# Recognizing a thioesterase with a nanobody

The target, a thioesterase from Gammaproteobacteria, poses a mixed chemical problem. The site combines helices, which mainly offer side chains, with a strand whose backbone can form hydrogen bonds. Nonpolar groups lie among charged ones, so a partner must cover the former without depriving the latter of water or a polar neighbor. All structures and binding effects described here are computed, and none is measured.

Target sequence: MDALGHLNNVVYYRYAETARIHYLEKLGMFNKQSFLVLAQASCKYILPVVYPETLQIGVRCKKIGTTSIVFEYLFYSQQQQKTVATAQAVVVNLDKETNKSKPWSEQQRQDVFALEQTVNHIPEH

Starting nanobody sequence: EVQLAESGGGLVEPGGSLRLSCAASGRDFSRLIMGWGRQAPGKQRELVATITPSGTTKYVDSVKGRFTISRDNAKNTVYLQMNSLKPEDTAVYYCNAFYTSGTPYFFISWGQGTQVTVSS

The predicted pose of the binder on its target:
């Protein structure tokens, strides 16, 4: 918490990272030949969050490009019964040896669309 | 909503072992990706281990070979077996779940945590 008892902005990015990692683990996207790099992140703070509040973090794929995914997040306060923040993050698939961007495989792309279809969502592509 | 309750933390000597448990309720446990994270005093929360519904596991490098995550779908419980414990493993350990809730988003929940202290 910051000096005013509000949730520190850095904590939102940490929650988003955890949610993103779980999303990617569900799709089995980590491997020894590549790694994912956070290229951009942003957060929009809608309502202040004070201690103690319980937040739920929602994540989805907003857009899947050739070598990147844009993740979209919402942070929902159980105490306020409202979305208190939103965020986006861009991750890039890199080849571990060359540090060059690496396309998602056809299977990885299909797995993203199949997962998102379970919540009636079609990522931009 | 997924409710998570951790147990099994405590004080242990270096080289010792502990088994953490996390009971889950509120959603079909067999479809959840479960995990364990930890937060040491003054440090950022880090993911420690994950286990998929099919049983595939992943670990952060600092615990590979020492920690084992497992799940018992009949008991709606995930476990973290921690062996060869070191002082740097001292942290609050909490479990987490990845789930859906009828919106076009996938949600993660965290438990309240259980303290693990490794010292002489």
């Amino acid at each position: 918490m910051d000096a005013l008892g509000h949730l520190n902005n850095v904590v939102y990015y940490r929650y988003a990272e955890t949610a993103r990692i779980h999303y990617l683990e569900k799709l089995g996207m980590f491997n020894k030949q590549s790694f994912l790099v956070l290229a951009q992140a942003s957060c929009k703070y809608i309502l202040p969050v004070v201690y103690p509040e319980t937040l739920q973090i929602g994540v989805r794929c907003k857009k899947i490009g050739t070598t990147s995914i844009v993740f979209e997040y919402l942070f929902y306060s159980q105490q306020q019964q409202k979305t208190v923040a939103t965020a986006q993050a861009v991750v890039v698939n890199l080849d571990k040896e060359t540090n060059k961007s690496k396309p998602w495989s056809e299977q990885q792309r299909q797995d993203v669309f199949a997962l998102e279809q379970t919540v009636n969502h079609i990522p931009e592509h | 909503e997924v409710q998570l309750a951790e147990s099994g933390g405590g004080l242990v000597e270096p080289g010792g072992s502990l088994r953490l448990s996390c009971a889950a309720s509120g959603r079909d446990f067999s479809r959840l990706i479960m995990g364990w994270g930890r937060q040491a005093p003054g440090k950022q929360r880090e993911l420690v281990a994950t286990i998929t519904p099919s049983g595939t596991t992943k670990y952060v490098d600092s615990v590979k070979g020492r920690f084992t995550i497992s799940r018992d779908n009949a008991k709606n419980t995930v476990y973290l077996q921690m062996n060869s414990l070191k002082p740097e493993d001292t942290a609050v350990y909490y479990c987490n779940a990845f789930y859906t809730s009828g919106t076009p988003y996938f949600f993660i929940s965290w438990g309240q945590g259980t303290q693990v202290t490794v010292s002489s």

Residues are numbered sequentially along each chain, not by an antibody scheme. In the starting model, the binder's third complementarity-determining loop (CDR3) runs along target residues Gln56 to Arg60 and reaches the helices bearing His22 and Val119. Each candidate makes replacements in the binder and is compared with the working design, the best so far.

## Phe98Gln/Phe106Thr

In CDR3, Phe98 rests against target His22, Tyr23 and Lys26. Phe106 meets target Tyr23, Val59, Leu115, Glu116 and Val119, and forms a backbone hydrogen bond with Val59. Replacing both is expected to reduce affinity, and the starting design stays. No reliable pose emerges, plausibly because smaller polar groups cover these largely nonpolar surfaces poorly.

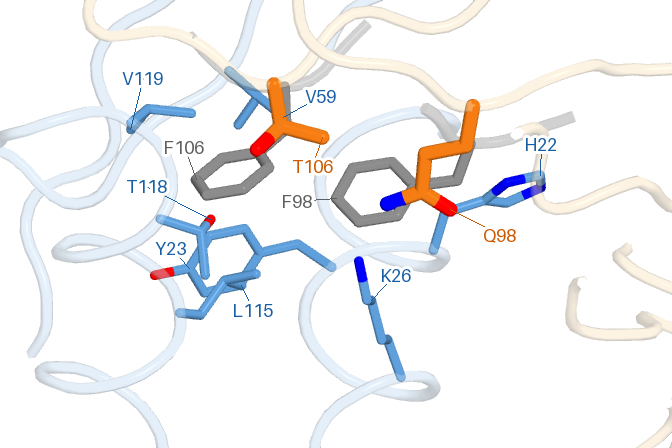
Phe98Gln/Phe106Thr near target His22, Tyr23 and Val59, with old side chains gray, new ones orange and target residues blue. The close-ups each come from a single predicted structure, whose polar contacts are dashed; a bond that most other predictions lack is treated as absent in the text.

## Phe106Leu/Ile108Leu

Alongside Phe106, Ile108 in CDR3 contacts target Thr18, Ala19 and His22 and bonds to the backbone of Ile57. Predicted affinity increases with the two leucines, and this candidate becomes the working design. Both backbone bonds survive. Leu106 still reaches target Tyr23, Leu115 and Val119, while Leu108 adds packing against Ile57. Binder Pro104 and Ser109 gain hydrogen bonds to target Arg60 and Gln56, respectively. The leucines may let the loop settle closer to the strand.

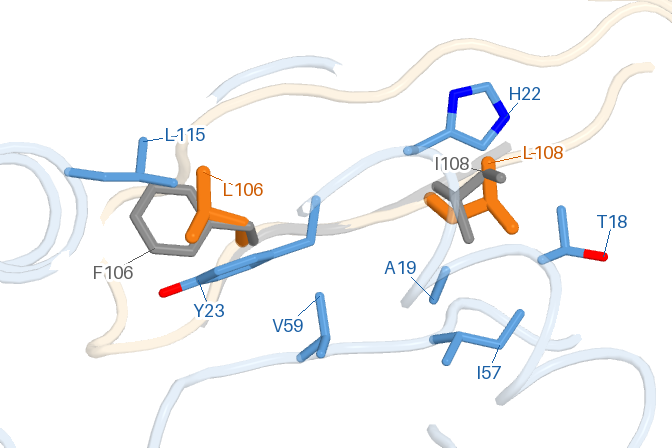
Phe106Leu/Ile108Leu among target Ala19, His22, Ile57, Val59 and Leu115.

## Tyr99Asn/Thr103Phe/Leu106Ile/Phe107Met

Within CDR3, Tyr99 hydrogen-bonds to target Gln56, Thr103 grazes Val119, Leu106 lies between the helices, and Phe107 covers Gln56 to Gly58 and Leu74. The modelled interface deteriorates sharply, and the candidate is dropped. Its placement is too uncertain to show which replacement is responsible.

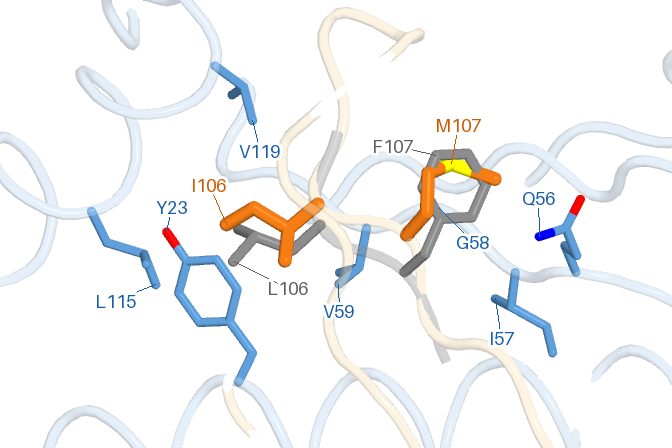
Leu106Ile and Phe107Met beside target Tyr23, Gln56, Gly58 and Val59.

## Thr50Ile/Phe98Leu/Tyr105Phe/Leu106Asp

Thr50 in CDR2 hydrogen-bonds to target Glu25, and Tyr105 in CDR3 lies over Gly58 to Arg60 and Leu74. Phe98 and Leu106 flank target Tyr23. Predicted affinity decreases greatly, so the working design stands. There is no dependable pose, but burying aspartate near target Leu115 and Val119 would probably be costly, and isoleucine cannot supply threonine's hydroxyl.

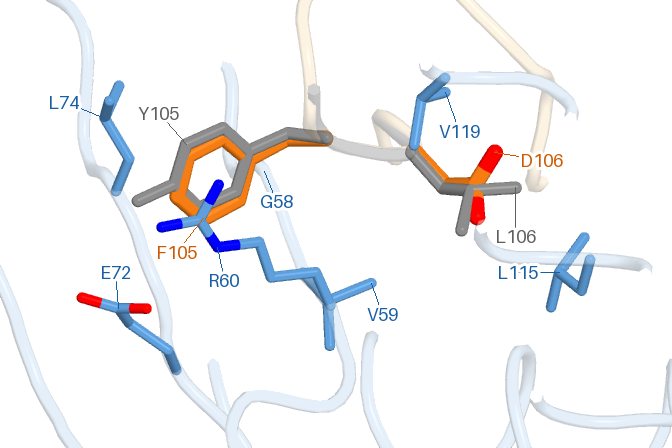
Tyr105Phe and Leu106Asp near target Val59, Arg60, Leu115 and Val119.

## Ser101Thr/Thr103Ile

Both original CDR3 residues only brush target Val119. This pair is expected to reduce affinity and is not kept. Thr101 finds no stable contact, Ile103 skims target Leu74 and Val119, and binder Ser109 loses its bond to Gln56. The added nonpolar bulk seems to find little surface to cover.

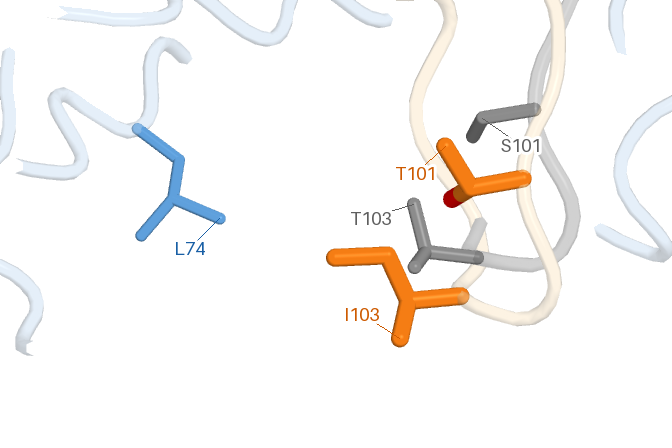
Ser101Thr/Thr103Ile with target Leu74.

## Thr100Tyr/Ser101Leu

Thr100 in CDR3 packs against target Val119, which Ser101 scarcely reaches. Predicted affinity is essentially unchanged, and neither replacement is adopted. Tyr100 keeps the Val119 contact and hydrogen-bonds to target Asn120, while Leu101 grazes Gln56. Binder Ser109 again loses its bond, so gains and losses may cancel.

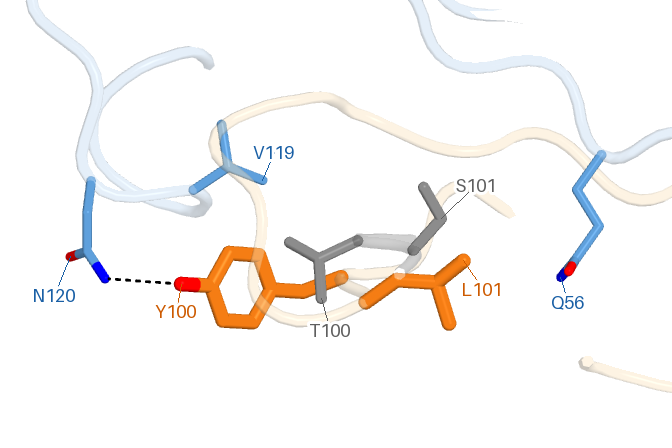
Thr100Tyr/Ser101Leu near target Gln56, Val119 and Asn120, with the old binder laid onto the new pose.

## Asn96Thr/Phe107Lys

Asn96, at the base of CDR3, hydrogen-bonds to target His22, and Phe107 spreads over the strand and Leu74. The modelled interface holds about level, leaving the working design in place. Thr96 hardly reaches target His22, Lys107 contacts only Gln56, and binder Tyr99 loses its bond to Gln56. Tolerance of these losses suggests that the contacts are secondary.

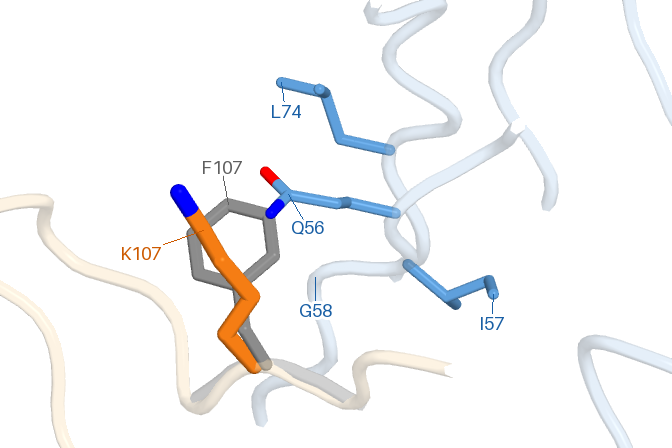
Phe107Lys beside target Gln56, Ile57, Gly58 and Leu74.

## Ile33Pro/Tyr99Arg

Ile33 in CDR1 touches target Glu25 and Lys26, while Tyr99 bonds to Gln56. The replacements are expected to enhance affinity, and both enter the working design. Arg99 preserves the hydrogen bond, and Pro33 meets target Lys26 and Leu115. Binder Arg31 and Leu32 now reach target Thr118, although Leu106 leaves Tyr23. Proline's constrained backbone may help position CDR1, but its effect is not separated from the arginine's.

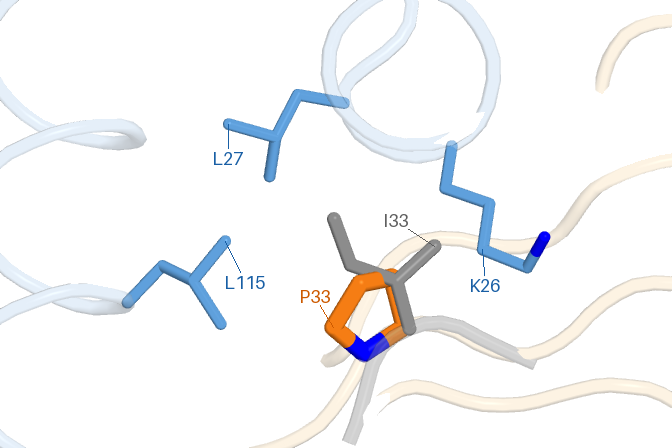
Ile33Pro near target Lys26, Leu27 and Leu115, with the old binder laid onto the new pose.

## Phe98Tyr/Pro104Ala/Tyr105Glu/Leu106Tyr

Phe98 contacts target His22, Tyr23, Lys26 and Val59, and Pro104 in CDR3 lightly touches Arg60, Val119 and His121. Tyr105 covers target Gly58 to Arg60 and Glu72 to Leu74, while Leu106 meets Leu115 and Val119. Predicted affinity decreases steeply, and the candidate is discarded without a convincing pose. Glutamate removes a broad ring and could repel target Glu72, while the new hydroxyls may be awkward to bury.

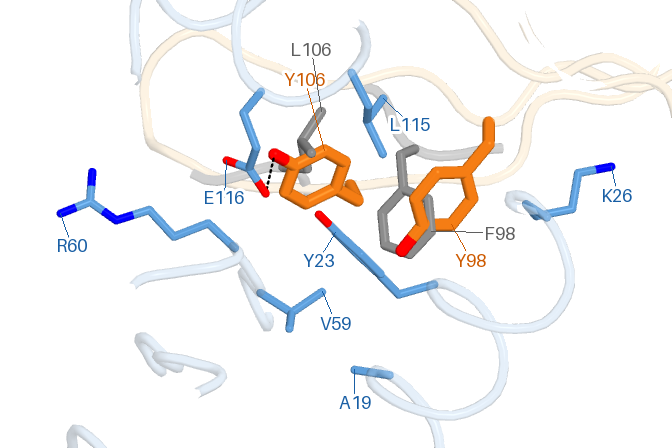
Phe98Tyr and Leu106Tyr among target Tyr23, Lys26, Val59 and Leu115.

## Thr50Ile/Ile51Ser/Phe98Trp/Leu108Ile

In CDR2, Thr50 bonds to the backbone of target Glu25, and Ile51 grazes Lys26. Phe98 and Leu108 both contact target His22. The modelled interface deteriorates markedly, and nothing is carried forward. Ile50 touches Glu25 without the hydrogen bond, Ser51 has no lasting contact, Trp98 loses Lys26, and Ile108 keeps His22. Binder Lys58 also loses its salt bridge to target Glu25, so weakened polar pairing may contribute.

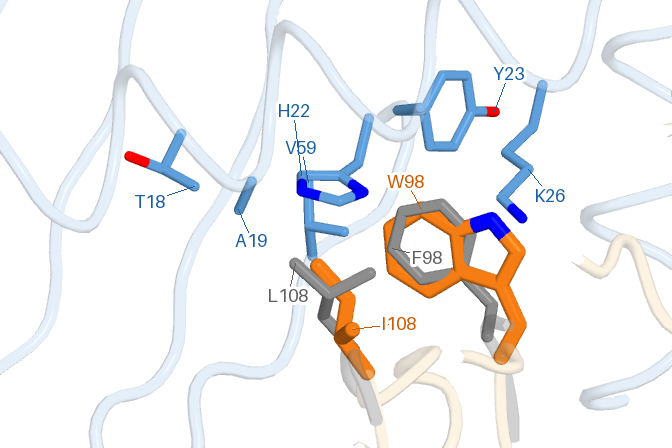
Phe98Trp and Leu108Ile near target His22, Tyr23, Lys26 and Val59.

## Pro33Val/Tyr105Trp

Pro33 sits against target Lys26 and Leu115, and Tyr105 spans the strands around Gly58 and Leu74. Predicted affinity decreases, so the working design is retained. Trp105 covers the same residues as tyrosine. Val33 instead meets target His22, Glu25 and Lys26, and binder Arg31 and Leu32 leave Thr118. The contacts point toward CDR1 as the cause, without isolating it.

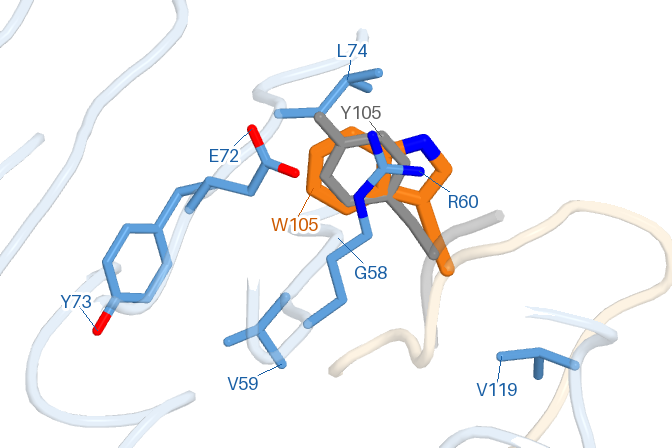
Tyr105Trp over target Gly58, Val59, Arg60, Glu72 and Leu74.

## Gly35Val/Phe98Tyr

Gly35 in CDR1 makes only glancing contact with target Lys26, which Phe98 touches along with His22, Tyr23 and Val59. This candidate is expected to reduce affinity greatly and is set aside. Val35 packs against Lys26, and Tyr98 bonds to the backbone of target Tyr23 and reaches Leu115. However, Tyr98 loses His22, and the salt bridge from binder Lys58 to target Glu25 disappears. Added bulk may displace the binder along this helix.

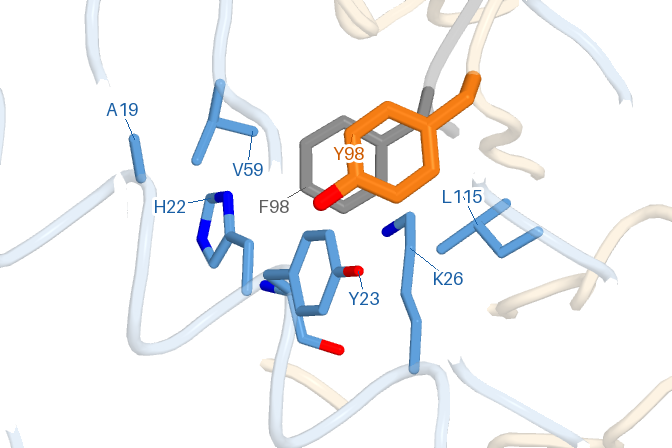
Phe98Tyr among target His22, Tyr23, Lys26, Val59 and Leu115.

## Pro33Trp/Gly35Ala/Phe98Trp/Leu108Phe

Pro33, Gly35 and Phe98 gather around target Lys26, with Leu108 against His22. Enlarging all four makes predicted affinity decrease sharply, and the working design stays. The pose shifts: Trp33 only skims Lys26, Ala35 loses contact, and Trp98 retains just Lys26. Phe108 takes over target His22, Tyr23 and Val59, formerly partners of Phe98, which suggests crowding.

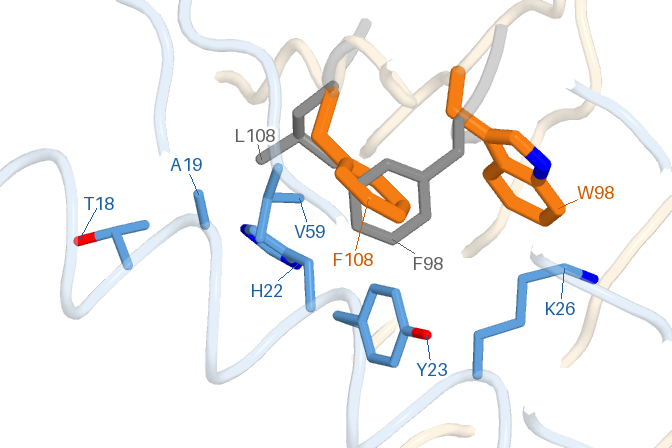
Phe98Trp and Leu108Phe near target Ala19, His22, Tyr23 and Val59.

## Gly35Asn/Ile51Pro/Arg99Lys/Tyr105Thr

Gly35 and Ile51 lie at the fringe of target Lys26, Arg99 bonds to Gln56, and Tyr105 covers the strands. The modelled interface deteriorates severely, and the candidate is abandoned. With no trustworthy pose, the causes are speculative: threonine covers much less than a ring, and proline may distort CDR2.

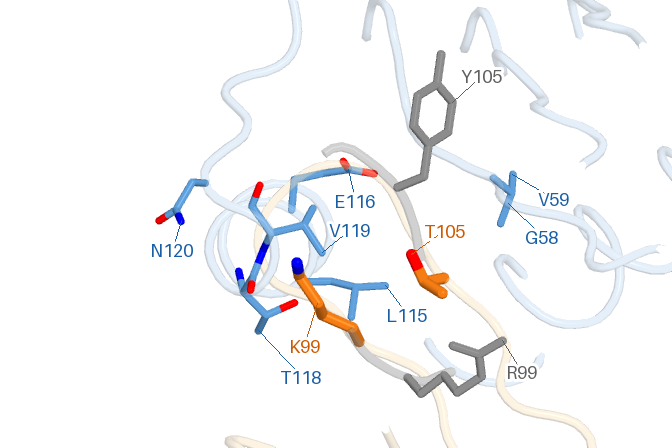
Arg99Lys and Tyr105Thr with target Gly58, Val59 and Val119, the variant laid onto the earlier design's pose.

## Pro104Ile/Tyr105Glu/Leu106Ile/Leu108Val

Pro104 brushes target Arg60, Tyr105 lies across the strands, Leu106 pairs with the Val59 backbone, and Leu108 touches His22. A large decrease in predicted affinity follows, and the working design is unchanged. The binder has no well-defined placement. Loss of the ring is a plausible cause, as is branching close to the backbone at the other positions.

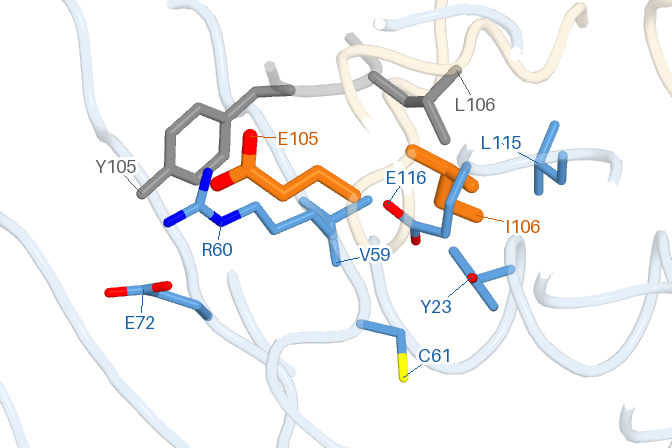
Tyr105Glu and Leu106Ile near target Val59, Arg60, Glu72 and Leu115, the variant laid onto the earlier design's pose.

## Leu32Tyr/Arg99Tyr/Tyr105Trp/Leu106Phe

Leu32 in CDR1 contacts target Thr118, Arg99 bonds to Gln56, Tyr105 covers the strands, and Leu106 meets Leu115 and Val119. The modelled interface improves, and all four replacements are kept. Tyr32 has no steady partner, Tyr99 maintains the hydrogen bond, and Trp105 covers the same patch. Phe106 regains target Tyr23 and keeps the Val59 backbone bond. The pose shifts, bringing framework Gln44 against target Val10 and Arg14, and Arg45 against Tyr15. Fuller packing may explain the gain, though Trp105 also appeared in a candidate that fell short and cannot take the credit alone.

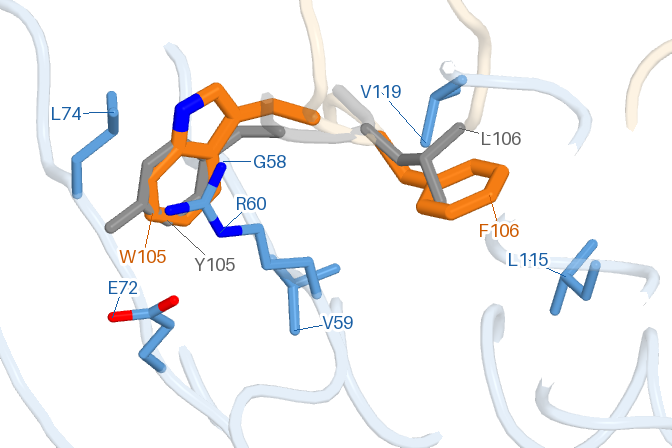
Tyr105Trp and Leu106Phe among target Gly58, Val59, Leu74, Leu115 and Val119.

## The resulting design

This last candidate is the best overall, with a confidently modelled interface and a predicted affinity far above that of the start. Positions 99 and 106 have reverted, leaving Leu32Tyr/Ile33Pro/Tyr105Trp/Ile108Leu as the net change.

Final nanobody sequence: EVQLAESGGGLVEPGGSLRLSCAASGRDFSRYPMGWGRQAPGKQRELVATITPSGTTKYVDSVKGRFTISRDNAKNTVYLQMNSLKPEDTAVYYCNAFYTSGTPWFFLSWGQGTQVTVSS

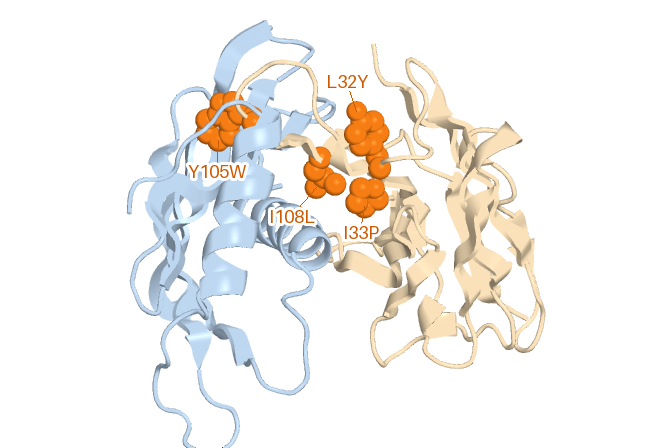
The final complex, with the target pale blue, the binder pale orange and side chains that differ from the start as orange spheres.

## What this target wants from a binder

The predictions favor a CDR3 that forms backbone hydrogen bonds with target Ile57 and Val59 and presents well-fitted nonpolar side chains around them. At binder position 98 they favor phenylalanine against target His22, Tyr23 and Lys26, since every candidate that replaces it fares worse. Position 105 suits tyrosine or tryptophan across the strands, 106 suits phenylalanine or leucine against target Leu115 and Val119, and 108 suits leucine near Ala19 and Ile57.

Around this core, the models favor proline at binder position 33, a hydroxyl at 50 for target Glu25, and tyrosine or arginine at 99 to bond with Gln56. Positions 96, 100 and 107 appear more tolerant.

The predictions argue against acidic or small polar residues at binder positions 105 and 106, isoleucine or tyrosine at 106, and extra bulk at 35 and 98. Because replacements always came in groups, these preferences are inferences from combinations.